The target is CDP-paratose 2-epimerase, a bacterial protein. Its binding site combines a largely hydrophobic helical patch with neighboring strands and loops, bordered by arginines.

Target sequence: MQREEGDCRQALWVERDRARGGTYRLHSRILLPREREGVFEFFSDAHKLESITPDWLQFKVLTPRPIEMQEGCEIDYRLRLHGIPIRWRSRISVWEPCERFVDEQVRGPYRLWRHEHRFEERPEGTLVTDDVSYSVPGGALMHRLFVGRDVRAIFEYRQRRLLEEFSGQGSHGERPSGSSAACAGAADG

The starting design is a helical minibinder of 67 residues: SLPGETDEERARRRGQEQLDSPEFQAKLRKRADPGDDPEYILRALYEYLVALAYARDPEEDERLRRQ

Computed backbone of the complex, before any changes:
């Protein structure tokens, strides 16, 4: 089998959105052997993205700490694409602690970038789901030649780094501090 | 920047400069299929590079100018 199908612990694929020309969807699923509160806390710190993004992007969060992660929050990044230094601004359009959040490009080179994150409890840990809808200048040709390869490589690296961070076999960037107050607040309203 | 240049004109000029760069052309040669229409590739690539130029980080641009 040349394609990985049916592996609910780890999967990554990209498909064309047949309803909207020039739009693609990236799907990432990865099971992390850690409680949902701790996993969500990691993703709720925008600066942690630097540790799961490939070096070749030269990715940096420009918005200083602390960042109040909530619906309406905007975050500025710097990165490099094909030798070109890029300023990227995203906005959190949905914030449901411990369950999901959505960030969307409000300034950057793409025509569309909408990234939904979901966190689901499983007996073995937390299933982290990334669903990215994106549209590129230059359409299907530029996606085939450059963008599709880059986006897939970014999320493959992200999956590897997340496994290193949460598997307990050598990733100790920050120590878990127990239950997150962010998750407790959301659960009770 | 050139005198009197609009943001759109600047993005188009910088997109063309990137397209003409030897590094980028070498990357394109590695990825294009022999049957691809060269004219169509260049137009699509130009659109992509112009979009990147519009999103260019001005602080990095200023740093490069000092070199």
């Amino acid at each position: 089998m040349q394609r990985e199908e049916g592996d609910c612990r780890q999967a990554l694929w990209v498909e064309r959105d047949r309803a909207r020309g020039g739009t693609y969807r990236l799907h990432s699923r990865i099971l992390l052997p850690r409680e949902r509160e701790g996993v969500f806390e990691f993703f709720s710190d925008a600066h942690k993205l630097e540790s799961i993004t490939p070096d070749w992007l030269q990715f940096k969060v420009l918005t200083p700490r602390p960042i109040e992660m909530q619906e309406g929050c905007e975050i500025d990044y710097r990165l490099r694409l094909h030798g070109i230094p890029i300023r990227w601004r995203s906005r959190i359009s949905v914030w449901e602690p411990c369950e999901r959040f959505v960030d969307e490009q409000v300034r950057g080179p793409y025509r569309l970038w909408r990234h939904e994150h979901r966190f689901e409890e499983r007996p073995e840990g937390t299933l982290v789901t990334d669903d990215v809808s994106y549209s590129v200048p230059g359409g299907a040709l530029m996606h085939r030649l450059f963008v599709g390869r880059d986006v897939r490589a970014i999320f493959e690296y992200r999956q590897r780094r997340l496994l290193e961070e949460f598997s307990g076999q050598g990733s100790h960037g920050e120590r878990p501090s127990g239950s997150s107050a962010a998750c407790a607040g959301a659960a009770d309203g | 920047s050139l005198p009197g240049e609009t943001d759109e004109e600047r993005a188009r000029r910088r997109g063309q400069e990137q397209l003409d760069s030897p590094e980028f052309q070498a990357k394109l040669r590695k990825r294009a299929d022999p049957g691809d229409d060269p004219e169509y590739i260049l137009r699509a690539l130009y659109e992509y590079l112009v979009a990147l130029a519009y999103a260019r980080d001005p602080e990095e641009d200023e740093r490069l100018r000092r070199q």

The target's helical patch includes L141, M142, L145 and F146, while its strand and loop surface includes R80 through R87 and P109. Every structure here is computed, and each effect on binding comes from a prediction model's assessment of the interface, not from measurement. Each variant is compared with the parent sequence, meaning the best design so far.

## Position 41, valine

What follows from I to V at position 41? Predicted affinity increases, and the mutation is carried forward. Both side chains rest against target L141 from the binder's third helix, and binder D33 loses its salt bridge to target R144. These contacts do not explain the gain.

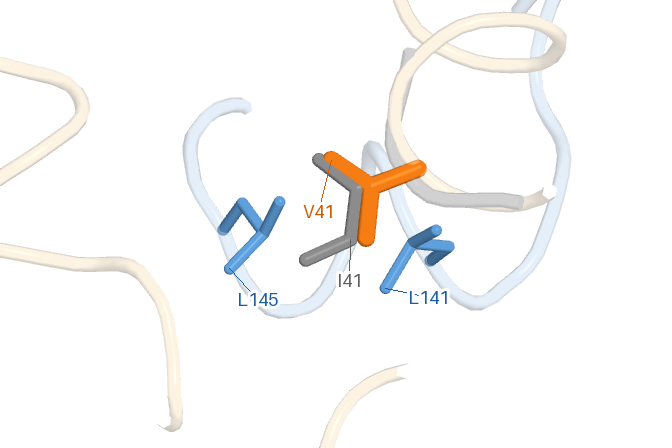
I to V at position 41, with the old side chain in gray, the new one in orange, and target L141 and L145 in blue. Dashes in these pictures mark polar contacts in a single prediction; the text goes by what most predictions agree on, which may be fewer bonds.

## Position 40, glutamate

How does Y to E at position 40 fare? It is predicted to improve binding and joins the parent sequence. The tyrosine in helix 3 lies against target L141, which glutamate only grazes, and the salt bridge from binder D33 to target R144 returns. An extra negative charge may suit this arginine-rich site.

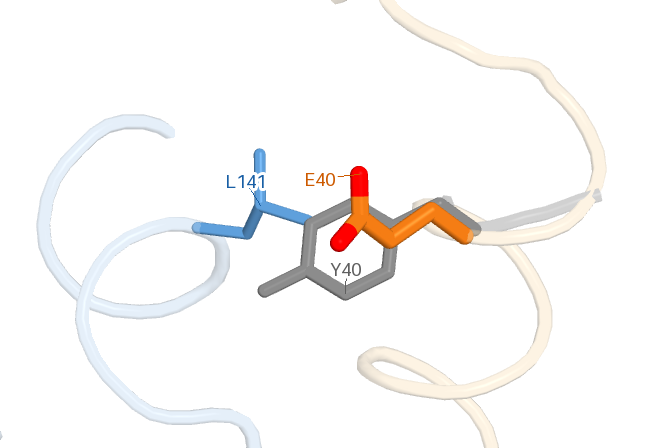
Y to E at position 40, beside target L141.

## Position 44, leucine

What does A to L at position 44 do? It is expected to hurt, so alanine stays. Either residue meets target G138, L141 and M142 from helix 3, but with leucine, binder Y48 loses its hydrogen bond to target H82. The added bulk probably disturbs a close fit.

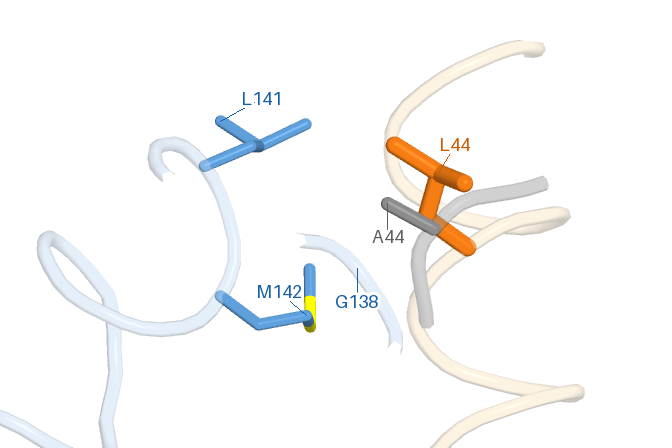
A to L at position 44, with target G138, L141 and M142.

## Position 47, leucine

What is the effect of E to L at position 47? Predicted affinity decreases sharply, and the variant is dropped. In the parent sequence, this helix 3 glutamate hydrogen-bonds to the backbone of target G138. A leucine side chain cannot do so, which may explain the loss, though the variant has no reliable modelled placement to inspect.

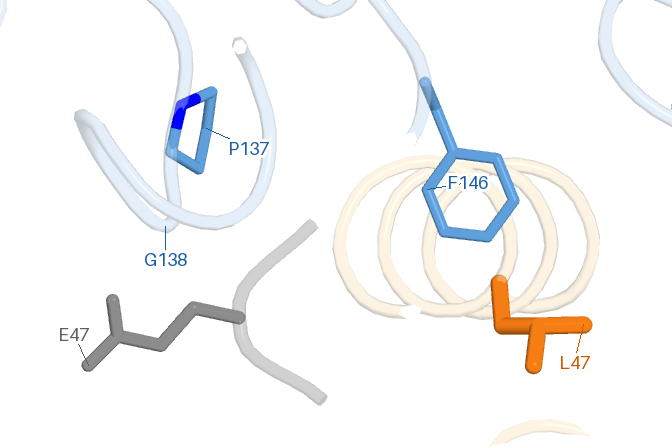
E to L at position 47, overlaid on the parent's pose near target P137, G138 and F146.

## Position 31, phenylalanine

How does the complex respond to R to F at position 31? The mutation is predicted to destabilize it and is not kept. The arginine in helix 2 contacts target L145 and F146 and hydrogen-bonds to the L145 backbone, whereas phenylalanine merely brushes L145. Those interactions seem to outweigh the arginine's proximity to the like charge of target R149.

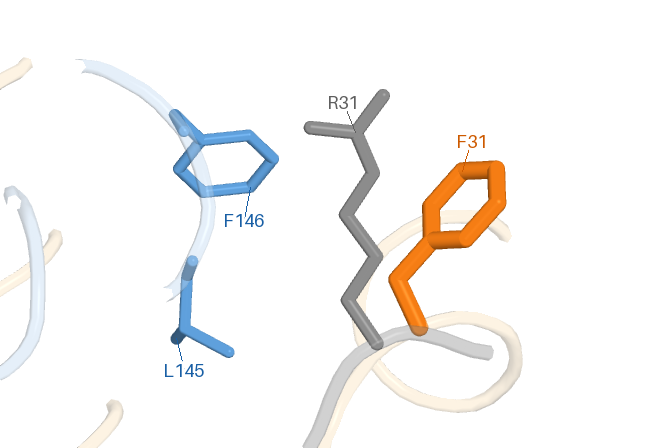
R to F at position 31, with target L145 and F146.

## Position 48, methionine

What happens with Y to M at position 48? It is predicted to impair binding severely, so tyrosine remains. From helix 3, the tyrosine hydrogen-bonds to target H82 and nestles against H82, M142 and V147. The variant cannot be placed with confidence, plausibly because methionine offers neither the broad ring nor the hydroxyl.

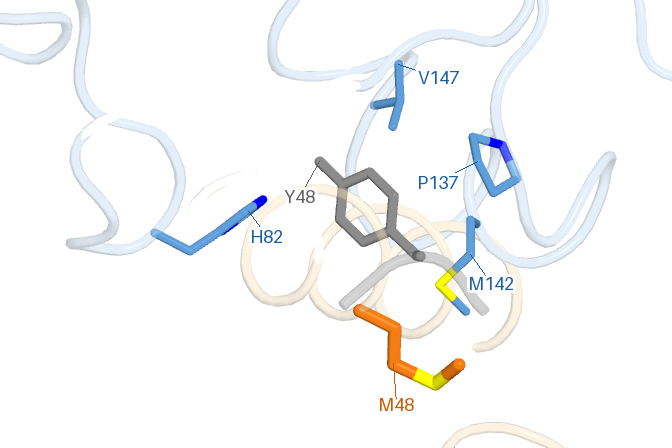
Y to M at position 48, overlaid on the parent's pose among target H82, P137, M142 and V147.

## Position 28, aspartate

Does L to D at position 28 alter the prediction? It is expected to reduce affinity greatly and is discarded. This helix 2 leucine only skims target L145, too little to explain the result, and the variant's bound arrangement is uncertain. A charge beside a hydrophobic patch may be costly, or aspartate may weaken the helix.

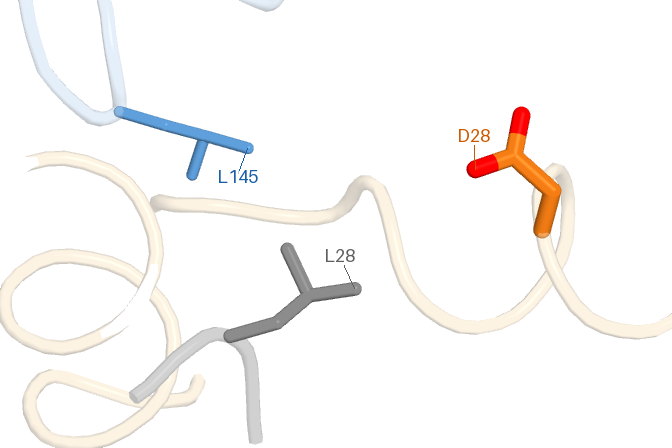
L to D at position 28, overlaid on the parent's pose near target L145.

## Position 45, isoleucine

What comes of L to I at position 45? Predicted affinity is essentially unchanged, and the parent sequence stands. Isoleucine keeps this helix 3 contact with target M142 and adds target L145. Binder Y48 gains target V136 but loses its hydrogen bond to H82, and binder A44 parts from M142. The changes may simply cancel.

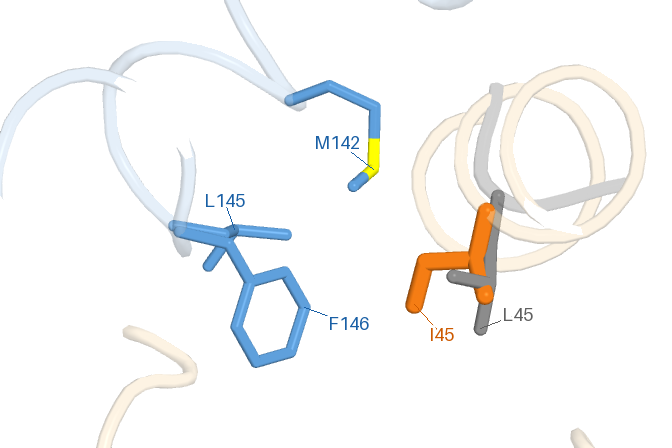
L to I at position 45, with target M142, L145 and F146.

## Position 53, tyrosine

How does A to Y at position 53 compare? It is expected to enhance affinity, and this variant becomes the parent sequence. Alanine makes no consistent target contact, whereas tyrosine reaches from helix 3 to target I84. Binder L64 also settles against target R80 and P85. The added packing apparently outweighs the contacts lost between binder A55 and target I86 and between binder R56 and target P85, along with binder D57's salt bridge to R87.

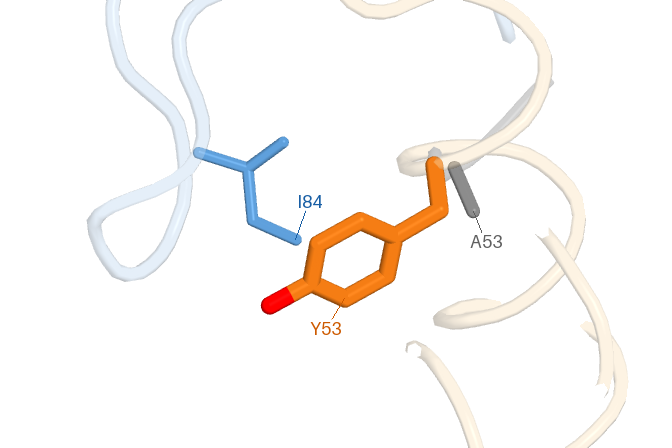
A to Y at position 53, beside target I84.

## Position 36, tyrosine

What does D to Y at position 36 bring? It is predicted to destabilize the complex strongly, so aspartate is retained. This loop residue trades a salt bridge with target R144 for packing against L141 and R144. Elsewhere, binder L52 gains target H82 and binder R31 loses its packing against target R149. Charge pairing appears to be worth more here than aromatic surface.

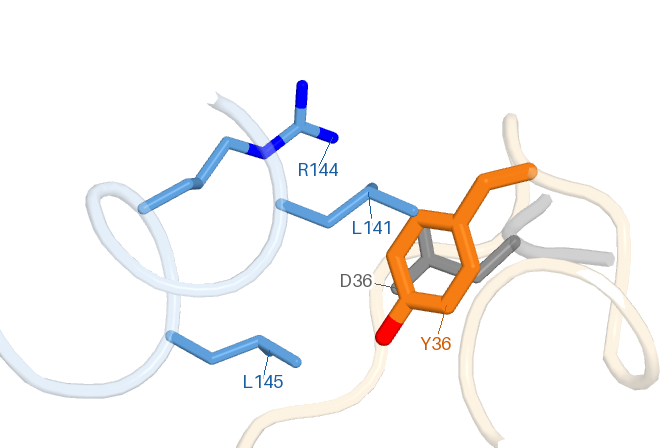
D to Y at position 36, with target L141, R144 and L145.

## Position 24, serine

Where does F to S at position 24 lead? Predicted affinity decreases steeply, and phenylalanine stays. Its ring extends from helix 2 to target H82 and F146. Small, polar serine probably cannot cover these aromatic residues, although no dependable structure of the variant complex emerges.

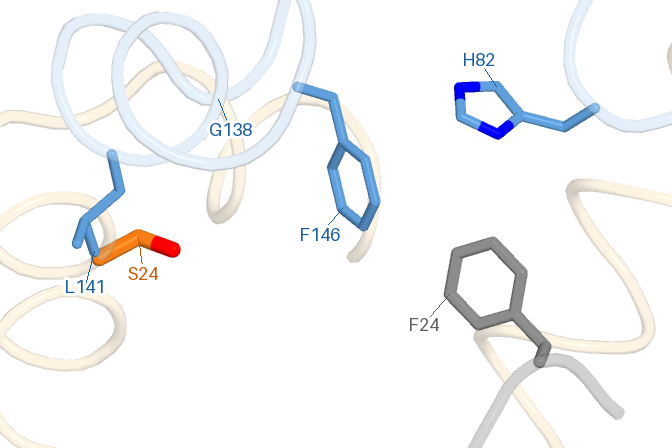
F to S at position 24, overlaid on the parent's pose near target H82, G138, L141 and F146.

## Position 55, glycine

What results from A to G at position 55? It is expected to hurt badly and is not adopted. The backbone hydrogen bond to target R87 survives, but alanine's packing against target G108 and P109 disappears, as does a salt bridge from binder E60 to target R78. Besides removing a well-placed methyl group, glycine may loosen the end of helix 3.

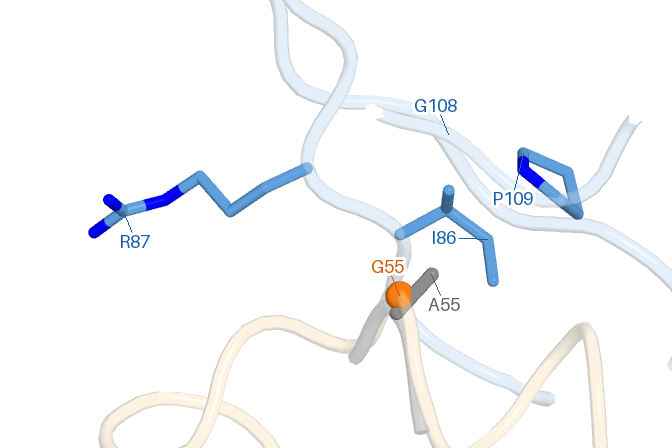
A to G at position 55, with target I86, R87, G108 and P109.

## Position 61, glutamate

How does D to E at position 61 turn out? It is predicted to impair binding, leaving the parent sequence as it is. Both acids touch target P85 from helix 4, so the contacts offer no explanation.

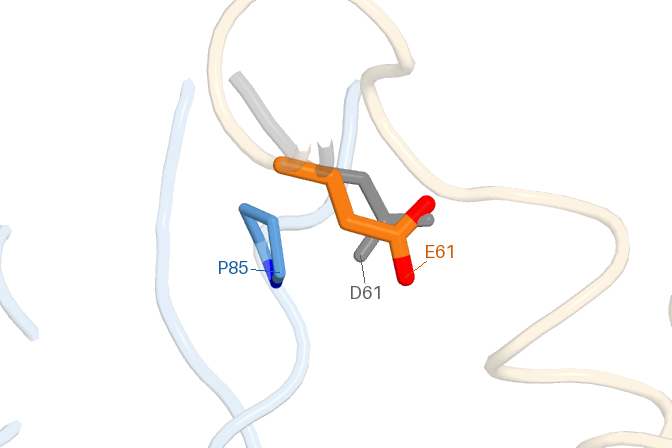
D to E at position 61, beside target P85.

## Position 64, tyrosine

What is the consequence of L to Y at position 64? The mutation is expected to reduce affinity by a wide margin and is set aside. Leucine in helix 4 lies against target R80 and P85, while tyrosine finds no lasting contact. Binder A55 regains target I86, and binder D57 switches its salt bridge from target R78 to R87. The larger ring may not fit where leucine does.

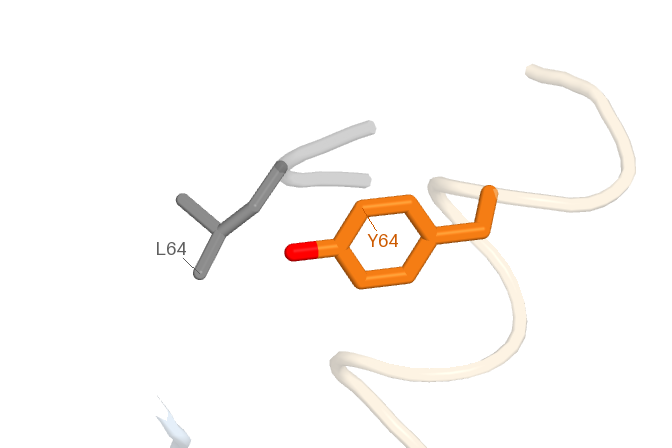
L to Y at position 64, with the parent binder overlaid on the variant's pose and no target residue near enough to draw.

## Position 52, phenylalanine

How is binding affected by L to F at position 52? Predicted affinity decreases, so leucine is kept. From helix 3, it fits among target L81, I84, I86 and P109. Phenylalanine gives up I84 and adds target H82 and Y110. Binder Y48 and A55 gain target V136 and I86 respectively, while binder L64 loses target R80. Shape seems to matter more than reach in this hydrophobic cluster.

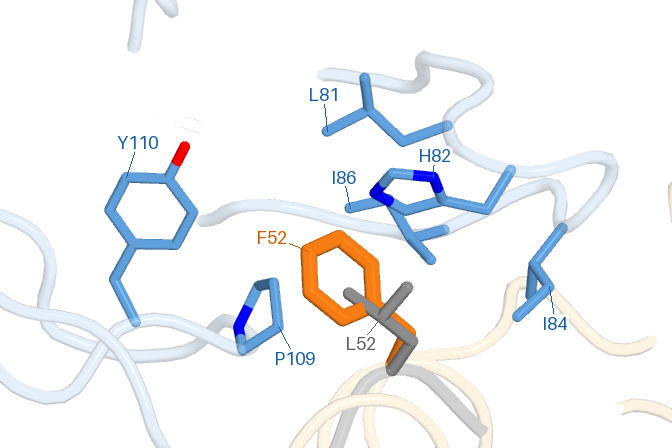
L to F at position 52, among target L81, H82, I84, I86, P109 and Y110.

## Position 56, lysine

What does R to K at position 56 change? It is predicted to destabilize the complex and is not carried forward. The loop arginine only brushes target I84 through R87, while lysine sits more firmly on I84 and P85. Binder D57 shifts its salt bridge from target R78 to R87, and binder E60 leaves R78 to pair with target R80. Binder L64 loses R80, and binder A55 gains target I86. This mixed exchange gives no clear cause.

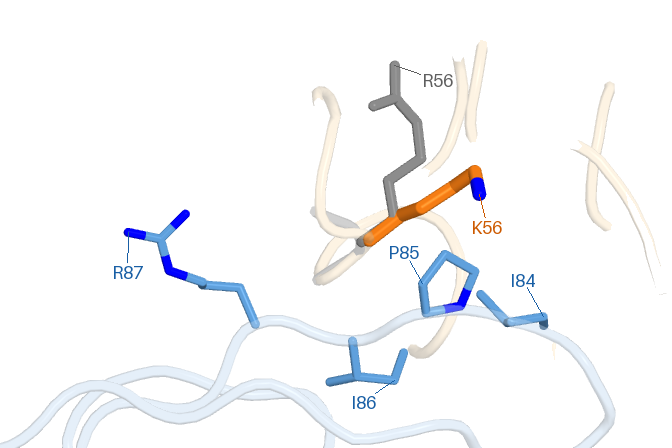
R to K at position 56, with target I84, P85, I86 and R87.

## Position 56, alanine

What does R to A at position 56 change? It is expected to help and enters the parent sequence. Like arginine, alanine lightly touches target I84 through R87, and it also grazes target R107. Binder D57 loses its salt bridge to target R78 and its packing against P85, and binder E60 loses R78. The contacts do not account for the gain, but given the lysine result, this loop may prefer a short, neutral residue near the target's arginines.

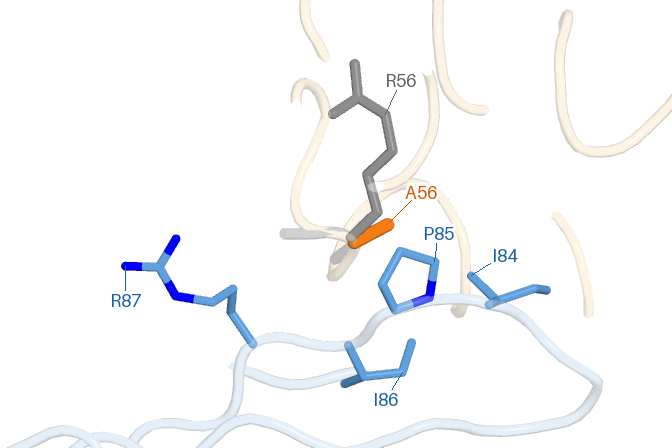
R to A at position 56, with target I84, P85, I86 and R87.

## Position 41, leucine

What follows from V to L at position 41? Predicted affinity stays about level, and valine remains. Valine rests against target L141, whereas leucine makes glancing contact with L141, M142 and L145. Binder R31 gains packing against L145, and binder K27 loses a hydrogen bond to target H82. Since leucine is as large as isoleucine, size alone is unlikely to explain valine's earlier advantage.

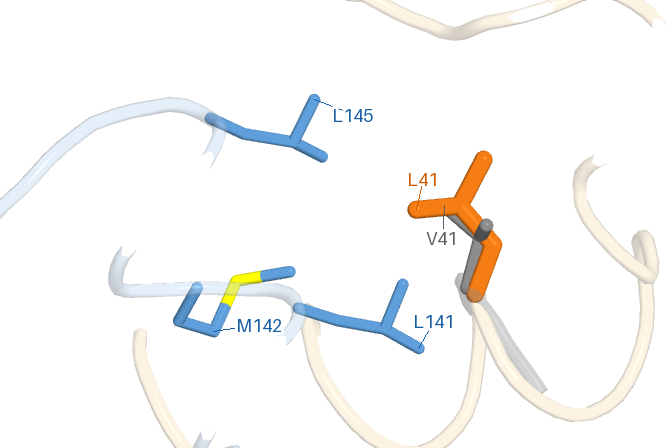
V to L at position 41, with target L141, M142 and L145.

## What the predictions favor

The best design overall combines I to V at position 41, Y to E at position 40, A to Y at position 53 and R to A at position 56. Its interface is modelled with confidence, and its predicted binding is far better than that of the starting design.

Its sequence is: SLPGETDEERARRRGQEQLDSPEFQAKLRKRADPGDDPEEVLRALYEYLVALYYAADPEEDERLRRQ

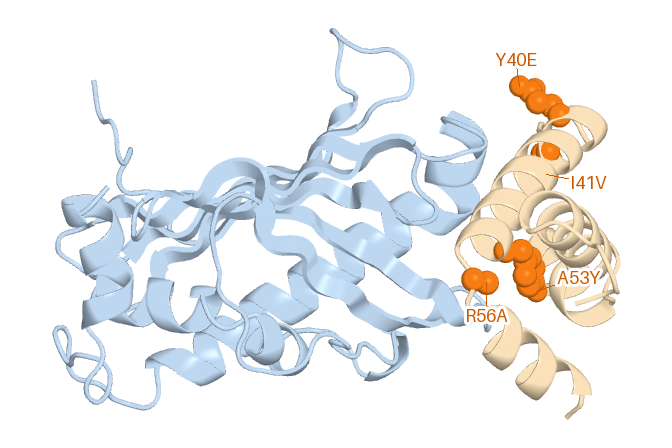
The final complex, with the target in pale blue, the binder in pale orange, and side chains that differ from the start as orange spheres.

At the center of the interface, the predictions favor aromatic binder residues F24 and Y48 around target H82, and leucine at position 52 against the hydrophobic strands. Alanine suits the close approaches at positions 44 and 55. Binder Y53 and L64 extend the packing over target I84, P85 and R80.

Around this core, they favor acidic binder residues D36, paired with target R144, and E47, paired with target R111 in the final model, together with binder R31 for its hydrogen bond to the target backbone. Glutamate is preferred at position 40, valine or leucine at 41, leucine or isoleucine at 45, alanine at 56 and aspartate at 61.

The predictions argue against exchanging the polar groups at positions 31, 36, 47 and 48 for hydrophobic packing, and against extra bulk at 44, 52 or 64. They also disfavor serine at 24, aspartate at 28, glycine at 55 and a long, positively charged side chain at 56.